# Reworking a Minibinder Against a MoaD/ThiS Family Protein

The target is a MoaD/ThiS family protein from Arcanobacterium, possibly one domain of a longer chain. Proteins of this family are small sulfur carriers with a ubiquitin-like fold, and they typically end in a Gly-Gly tail.

Target sequence: MNIKIRYFASAAAAAGITEDTYALAENSTIATLIDAITTKHASLPNGSDLVRILGFSSFLLDGRHASSETIIPAGSVSIDVLPPFAGG

The binder is a 92-residue helical minibinder.

Starting binder sequence: SEEERNFNRGKGLADWLKEQYDAIKADPEGYTLGGIRSVAIIALDAIADALKGAAKQIKKFIKRAKKAKDKDELLDVLAEALDFLEDYLANN

The predicted pose of the binder on its target:
Amino acid sequence: MNIKIRYFASAAAAAGITEDTYALAENSTIATLIDAITTKHASLPNGSDLVRILGFSSFLLDGRHASSETIIPAGSVSIDVLPPFAGG
Amino acid sequence: SEEERNFNRGKGLADWLKEQYDAIKADPEGYTLGGIRSVAIIALDAIADALKGAAKQIKKFIKRAKKAKDKDELLDVLAEALDFLEDYLANN
């Protein structure tokens, strides 16, 4: 299944891109996606910052809040990564 | 459908932005003007992308957010933008 991810604010800065696409097995969770992002960015600039920011971020699965345990349904096309404001 | 996903995404982003607005109002000294402005513009821009029918009005709010001179003015702009989005989402 193909998942589009959109990074906002500090997450986009750390990722070096605002959008990306991941191919994951059916019944993958948000945690599986985070592991895939971590693996891809392990050798990229600011990858450790991105991983840290993901730990504080809200994830919206097609506009609905998702937890790390949320299963990504088939046909879902986008996940938004929304870090909280700095200072808060 | 793609239209349903876009509408739900716009609503989810608007709800998230409201949550941030409420957190800032509860503790405005915990946030900088630049930090508030940056997240507001990025969120509003993403909402405009998801909600094509609202994009023209949202872009006007973005212009005002860029020009706001202090936190009070910026929060007023956000409050108006959130009110507009609430009405738009209720009627579409």

The site on the target combines a strand surface with neighbouring loops. The strands supply a greasy patch, Phe8, Leu60 and Leu82, beside two charged residues, Arg6 and Asp80. The loops add Asp62 and Gly63 at one edge and, at the other, the run from Pro83 through Phe85 to Gly88.

The starting binder covers this surface with two helices. In helix 1, binder Arg5 and Arg9 lie near target Asp62 and Asp80, Leu13 and Trp16 cover the greasy strands, and Gln20 and Ile24 reach target Phe85. Tyr31, in the loop between the helices, also touches Phe85, as does Val39 of helix 2. Further along helix 2, Ile42 and Ala46 rest against target Phe8.

Every structure and every effect on binding described here was computed; none was measured in the laboratory. Each mutant is compared with the best design so far.

## G35N

The G35N mutant put a polar side chain near the start of helix 2, and is expected to leave affinity about unchanged. Binder Gly35 had no lasting contact with the target. Asn35 made only a marginal one, with target Ala86. So slight a contact would plausibly add little. The starting binder remained the best design so far.

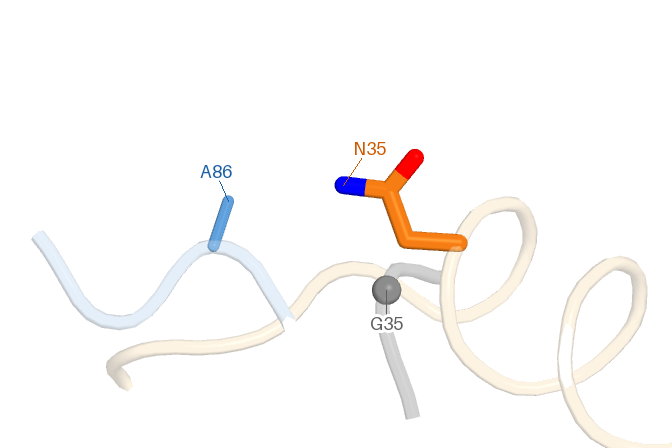
Close-up of G35N, with the old side chain in gray, the new one in orange and target Ala86 in blue. Throughout, dashed lines are the polar contacts of just the one model drawn; the description keeps to bonds found in a majority of the models.

## L13I and Y31S

This mutant combined L13I in helix 1 with Y31S in the loop, and predicted affinity stayed about where it was. Leu13 had covered target Phe8, Asp80 and Leu82; Ile13 kept the first two and lost Leu82. Tyr31 had touched target Phe85 and Gly87, while Ser31 kept only Phe85. Leucine and isoleucine are similar in size and greasiness, which may explain why the first swap was tolerated. The pair was not carried forward.

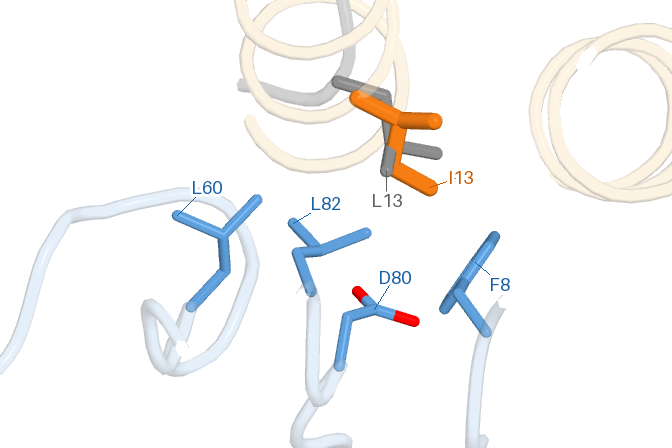
Close-up of L13I, with target residues Phe8, Leu60, Asp80 and Leu82.

## W16Y

The W16Y swap, in the middle of helix 1, is expected to enhance affinity by a large margin. Binder Trp16 had rested on target Leu82 alone. Tyr16 kept that contact, added target Phe85, and formed a side-chain hydrogen bond to the backbone of target Pro83. Nearby, binder Leu13 gained Leu60, Gln20 gained Pro84 and Val39 gained Ala9. A side chain that is both aromatic and polar can serve a greasy surface and a backbone at once, a likely reason for the gain. W16Y was carried forward.

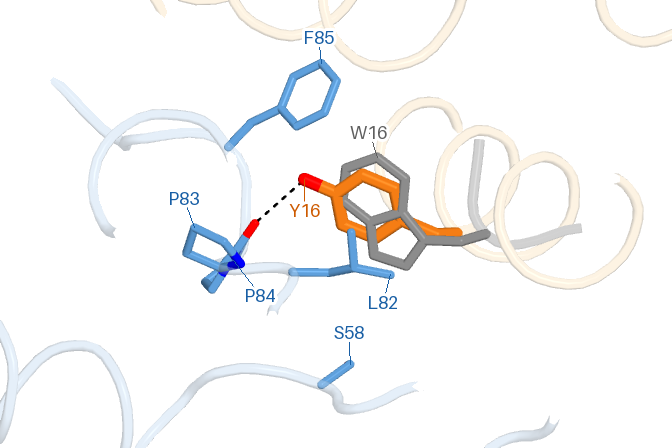
Close-up of W16Y, with target residues Ser58, Leu82, Pro83, Pro84 and Phe85.

## V39D and D49E

Two swaps in helix 2, V39D and D49E, were made together on the W16Y design, and the pair is expected to enhance affinity greatly. Binder Val39 had touched target Ala9 and Phe85. Asp39 gave up Ala9, kept Phe85 and gained a side-chain hydrogen bond to the backbone of target Ala86, something valine's side chain cannot do. Residue 49 had no lasting target contact before or after, and its negative charge was unchanged. The new hydrogen bond is therefore the likelier source of the gain, but the swaps were never separated. Both joined W16Y in the best design so far.

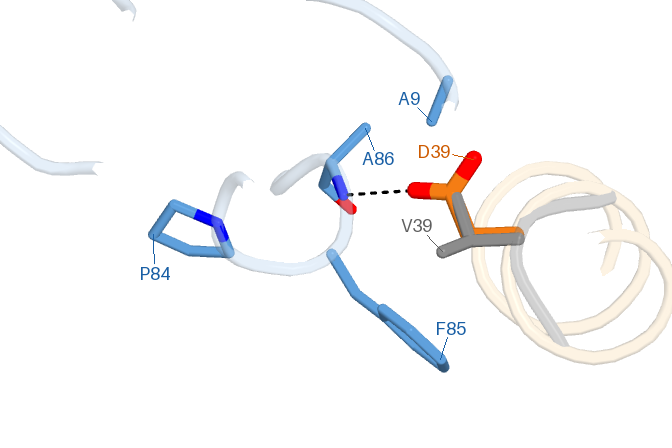
Close-up of V39D, with target residues Ala9, Pro84, Phe85 and Ala86.

## L17V and A40S

Joining L17V in helix 1 to A40S in helix 2 is predicted to make little difference to affinity. Binder Leu17 had touched target Phe85, and the shorter Val17 did not reach it steadily. Ser40 kept the contact with Phe85 that Ala40 had made, while binder Ile24 lost its own. Target Phe85 is touched by several binder residues, so the remaining ones may have compensated. Neither swap was kept.

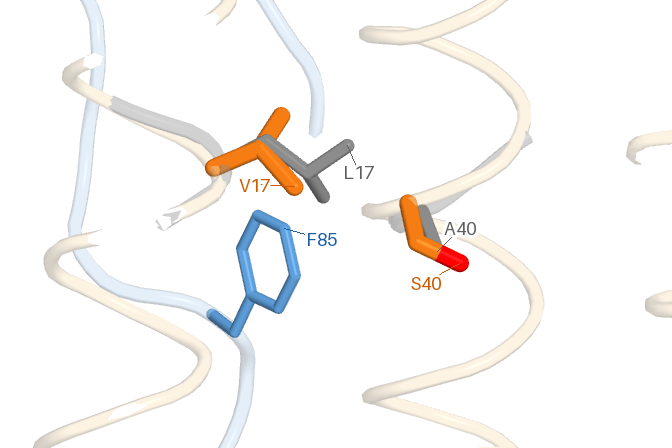
Close-up of L17V and A40S, with target Phe85.

## Y31W

The Y31W mutant enlarged the aromatic side chain in the loop, and is expected to reduce affinity severely. Binder Tyr31 had touched target Phe85; Trp31 touched Phe85, Gly87 and Gly88. Elsewhere, binder Asp39 gained Ala9 and Glu49 gained a salt bridge with target Arg6, while Ile24 lost Phe85 and Ile42 lost Ala9. The contact list alone does not account for so large a drop. Tryptophan's extra bulk may be poorly accommodated here, but that is an inference. Tyr31 stayed.

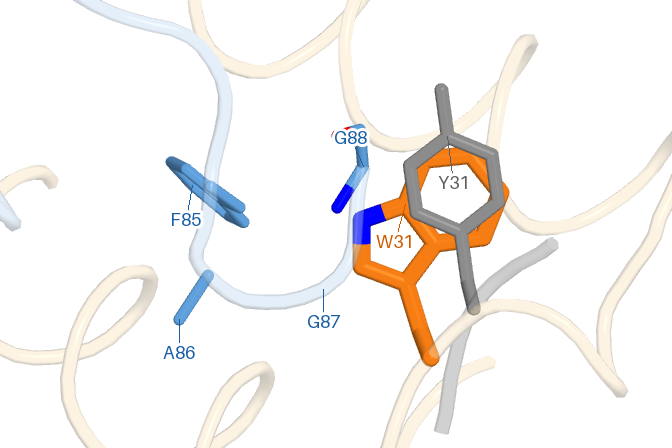
Close-up of Y31W, with target residues Phe85, Ala86, Gly87 and Gly88.

## Y16W

Y16W restored the original tryptophan in helix 1, now alongside Asp39 and Glu49, and is expected to have almost no effect on affinity. Trp16 kept everything Tyr16 had: target Leu82, Phe85 and the side-chain hydrogen bond to the backbone of Pro83. It also added Phe8. In exchange, binder Leu13 and Ile42 lost Phe8, and Ile24 lost Phe85. Both aromatic side chains can meet the same needs in this setting, which may be why they came out level. Tyr16 was retained.

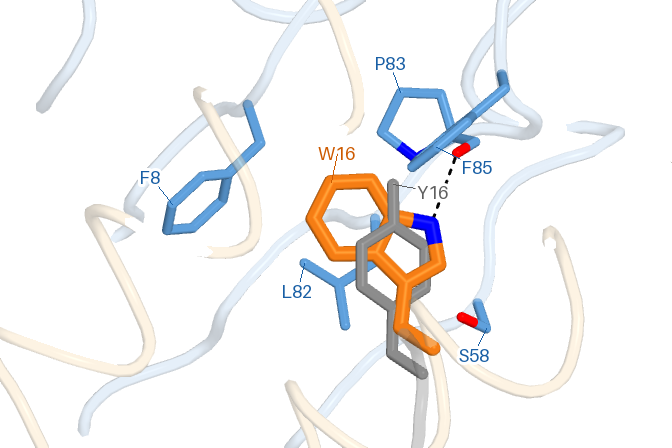
Close-up of Y16W, with target residues Phe8, Ser58, Leu82, Pro83 and Phe85.

## L17T and T32K

With L17T in helix 1 and T32K in the loop, the mutant is predicted to bind about as well as the best design so far. Thr17 lost the contact that binder Leu17 had made with target Phe85. Thr32 had only grazed target Gly88, and Lys32 made no lasting contact. Binder Asn8 also lost Gly63, and both Ile24 and Tyr31 lost Phe85. Why so many losses carried no predicted cost is not clear from the contacts. The swaps were set aside.

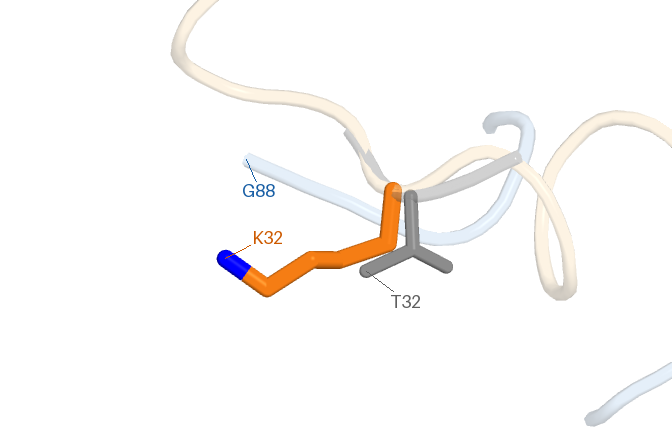
Close-up of T32K, with target Gly88.

## I36V

The I36V swap, near the start of helix 2, is expected to leave affinity essentially unaltered. Binder Ile36 only brushed target Phe85, and Val36 did the same. The two side chains are both greasy and differ little in size, so a flat result is unsurprising. Ile36 was kept.

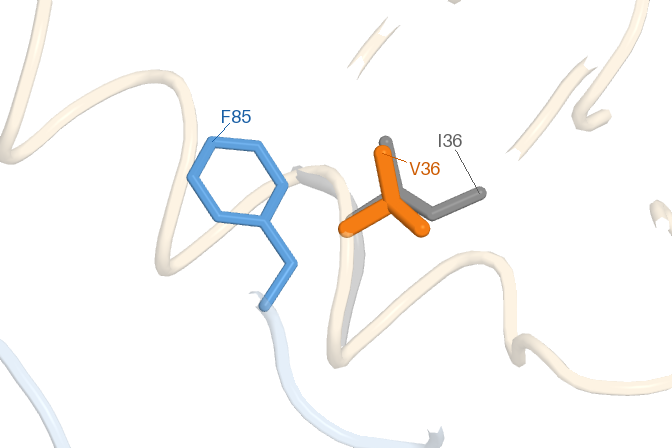
Close-up of I36V, with target Phe85.

## R9F and Y16P

This mutant made two swaps in helix 1, R9F and Y16P, and is expected to reduce affinity drastically. Binder Arg9 had formed a salt bridge with target Asp80 while lying against Arg6, a neighbour of like charge. Tyr16 had held target Leu82, Phe85 and the backbone of Pro83. With both replaced, the model no longer placed the binder reliably, so no new contacts can be described. Proline tends to disrupt helices, and phenylalanine cannot form a salt bridge; either could have contributed, and the pair does not say how much. Neither was carried forward.

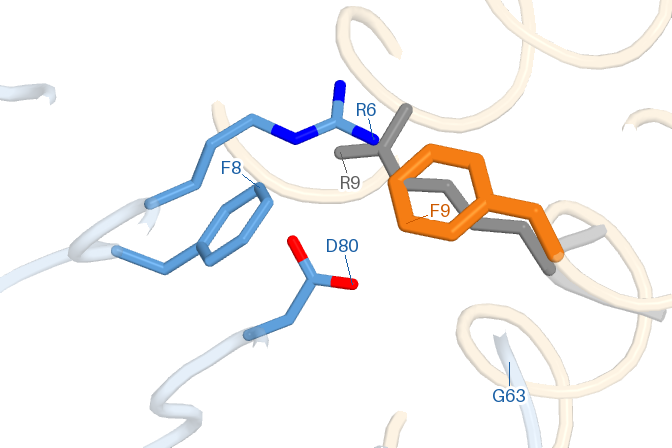
Close-up of R9F, with target residues Arg6, Phe8, Gly63 and Asp80.

## R9Q and A46L

R9Q in helix 1, paired with A46L in helix 2, is expected to cause a large loss of affinity. Gln9 replaced the salt bridge to target Asp80 with a hydrogen bond and lost the contact with Arg6. Leu46 still touched target Phe8, as Ala46 had, but binder Leu13 and Ile42 no longer did. The backbone of binder Gly12 gained a hydrogen bond to target His65. Loss of the positive charge opposite Asp80 is a plausible reason, though A46L may share the blame. The best design so far was unchanged.

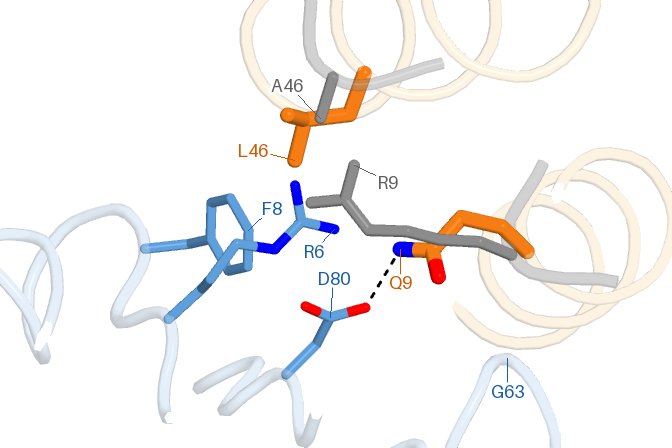
Close-up of R9Q and A46L, with target residues Arg6, Phe8, Gly63 and Asp80.

## R9W

The single swap R9W is expected to reduce affinity plainly. Trp9 still lay against target Arg6 and formed a hydrogen bond to Asp80, but the salt bridge was gone, and binder Asn8 lost Gly63. Tryptophan is large and can hydrogen bond, yet it carries no positive charge to pair with Asp80, which probably explains the decline. Arg9 stayed in place.

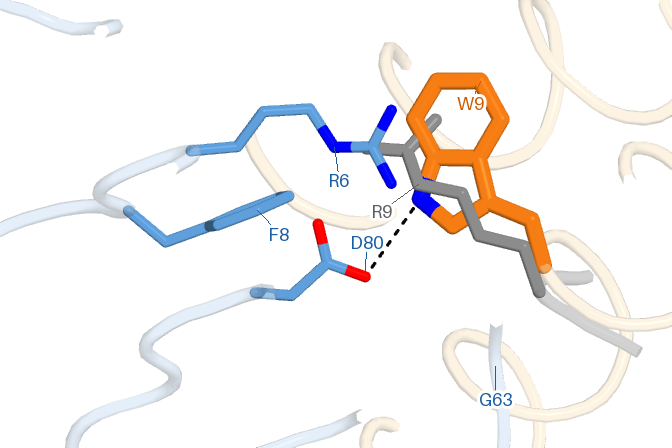
Close-up of R9W, with target residues Arg6, Phe8, Gly63 and Asp80.

## R9V

R9V, also made alone, is likewise expected to reduce affinity plainly. Val9 left both target Arg6 and Asp80 and touched Asp62 and Gly63 instead. Binder Asp39 gained Ala9 and Glu49 gained a salt bridge with Arg6, but Asn8 lost Gly63, Leu13 lost Leu60 and Ile24 lost Phe85. A small greasy side chain cannot replace the charge pairing with Asp80, the likeliest reason for the decline. Arg9 was again retained.

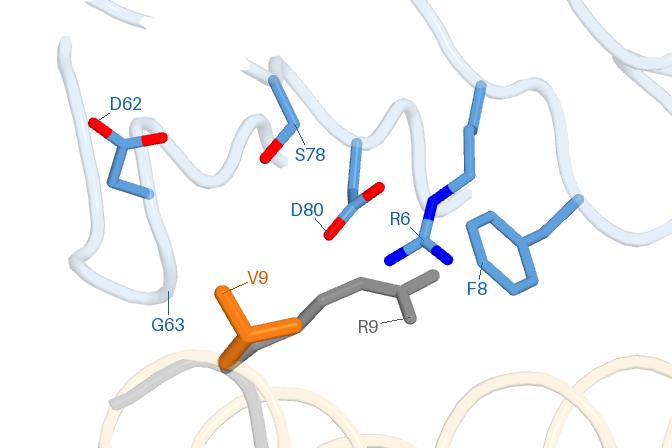
Close-up of R9V, with target residues Arg6, Phe8, Asp62, Gly63, Ser78 and Asp80.

## E19H

The E19H swap, in helix 1, is expected to leave affinity much as it was. Binder Glu19 had only a fleeting contact with target His65, and His19 had no lasting contact at all. With so little at stake, a neutral result makes sense. Glu19 was kept.

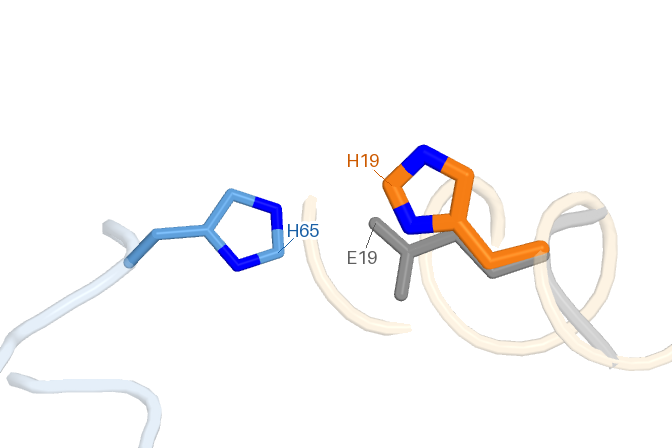
Close-up of E19H, with target His65.

## E19A and I42L

E19A in helix 1 and I42L in helix 2, made together, are predicted to change affinity hardly at all. Ala19 lost the faint touch on target His65. Ile42 had covered target Phe8 and Ala9, whereas Leu42 kept only Ala9. Leucine is as greasy as isoleucine and of equal size, which may be why the swap was tolerated. The best design so far still stood.

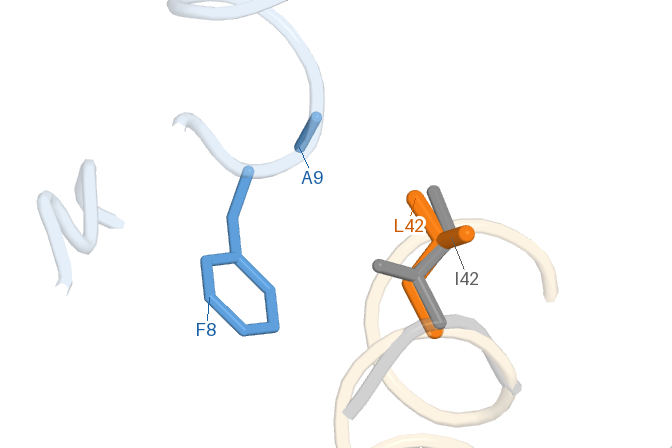
Close-up of I42L, with target residues Phe8 and Ala9.

## N8S and Y31I

The mutant with N8S in helix 1 and Y31I in the loop is expected to match the best design so far in affinity. Binder Asn8 had touched target Gly63; Ser8 instead made a side-chain hydrogen bond to the backbone of Asp62. Ile31 kept Tyr31's contact with target Phe85 and added Ala86. Each new side chain found a modest replacement contact, consistent with an even result. Neither swap was adopted.

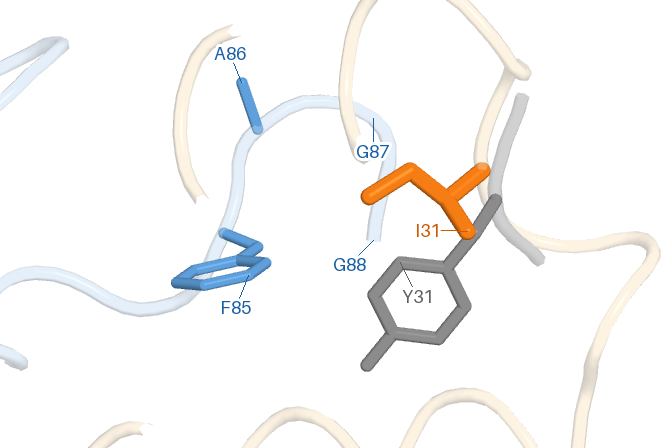
Close-up of Y31I, with target residues Phe85, Ala86, Gly87 and Gly88.

## The final design

The best design overall carries W16Y, V39D and D49E, and is expected to bind far more strongly than the starting binder.

Final binder sequence: SEEERNFNRGKGLADYLKEQYDAIKADPEGYTLGGIRSDAIIALDAIAEALKGAAKQIKKFIKRAKKAKDKDELLDVLAEALDFLEDYLANN

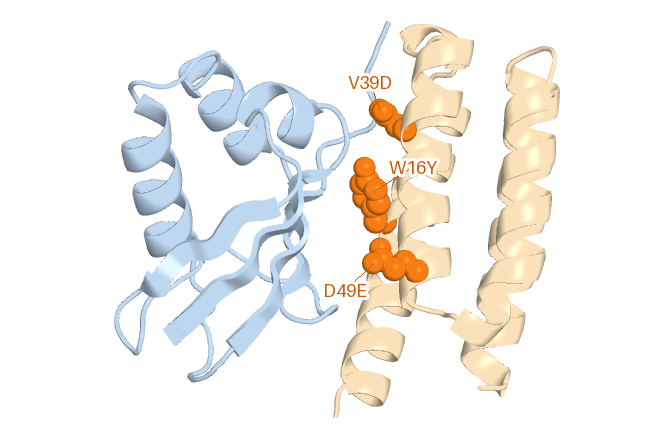
The whole final complex, with the target in pale blue, the binder in pale orange and the side chains that differ from the start shown as orange spheres.

## What this target wants from a binder

The predictions favor a positively charged arginine at binder position 9, facing target Asp80. Tryptophan and valine each did worse alone, and glutamine and phenylalanine did worse in pairs. A hydrogen bond to Asp80 did not make up for the missing salt bridge.

Position 16 favors a large aromatic side chain that covers target Leu82 and Phe85 and hydrogen bonds to the backbone of Pro83. Tyrosine was much better in the starting binder, but tryptophan matched it once Asp39 and Glu49 were present. Proline is best avoided, although it was tried only alongside R9F.

At position 39, aspartate is favored for its hydrogen bond to the backbone of target Ala86, with the reservation that it arrived together with D49E.

Positions 13 and 42 suit medium-sized greasy side chains against the target's strand patch; leucine and isoleucine seemed interchangeable at both, though only in paired swaps. Position 31 should not be tryptophan. Serine and isoleucine appeared acceptable there, again in pairs, so tyrosine's ring does not look essential. Position 17 tolerated smaller side chains, and positions 19, 35 and 36, at the margins of the contact, offered little to gain from the swaps tried.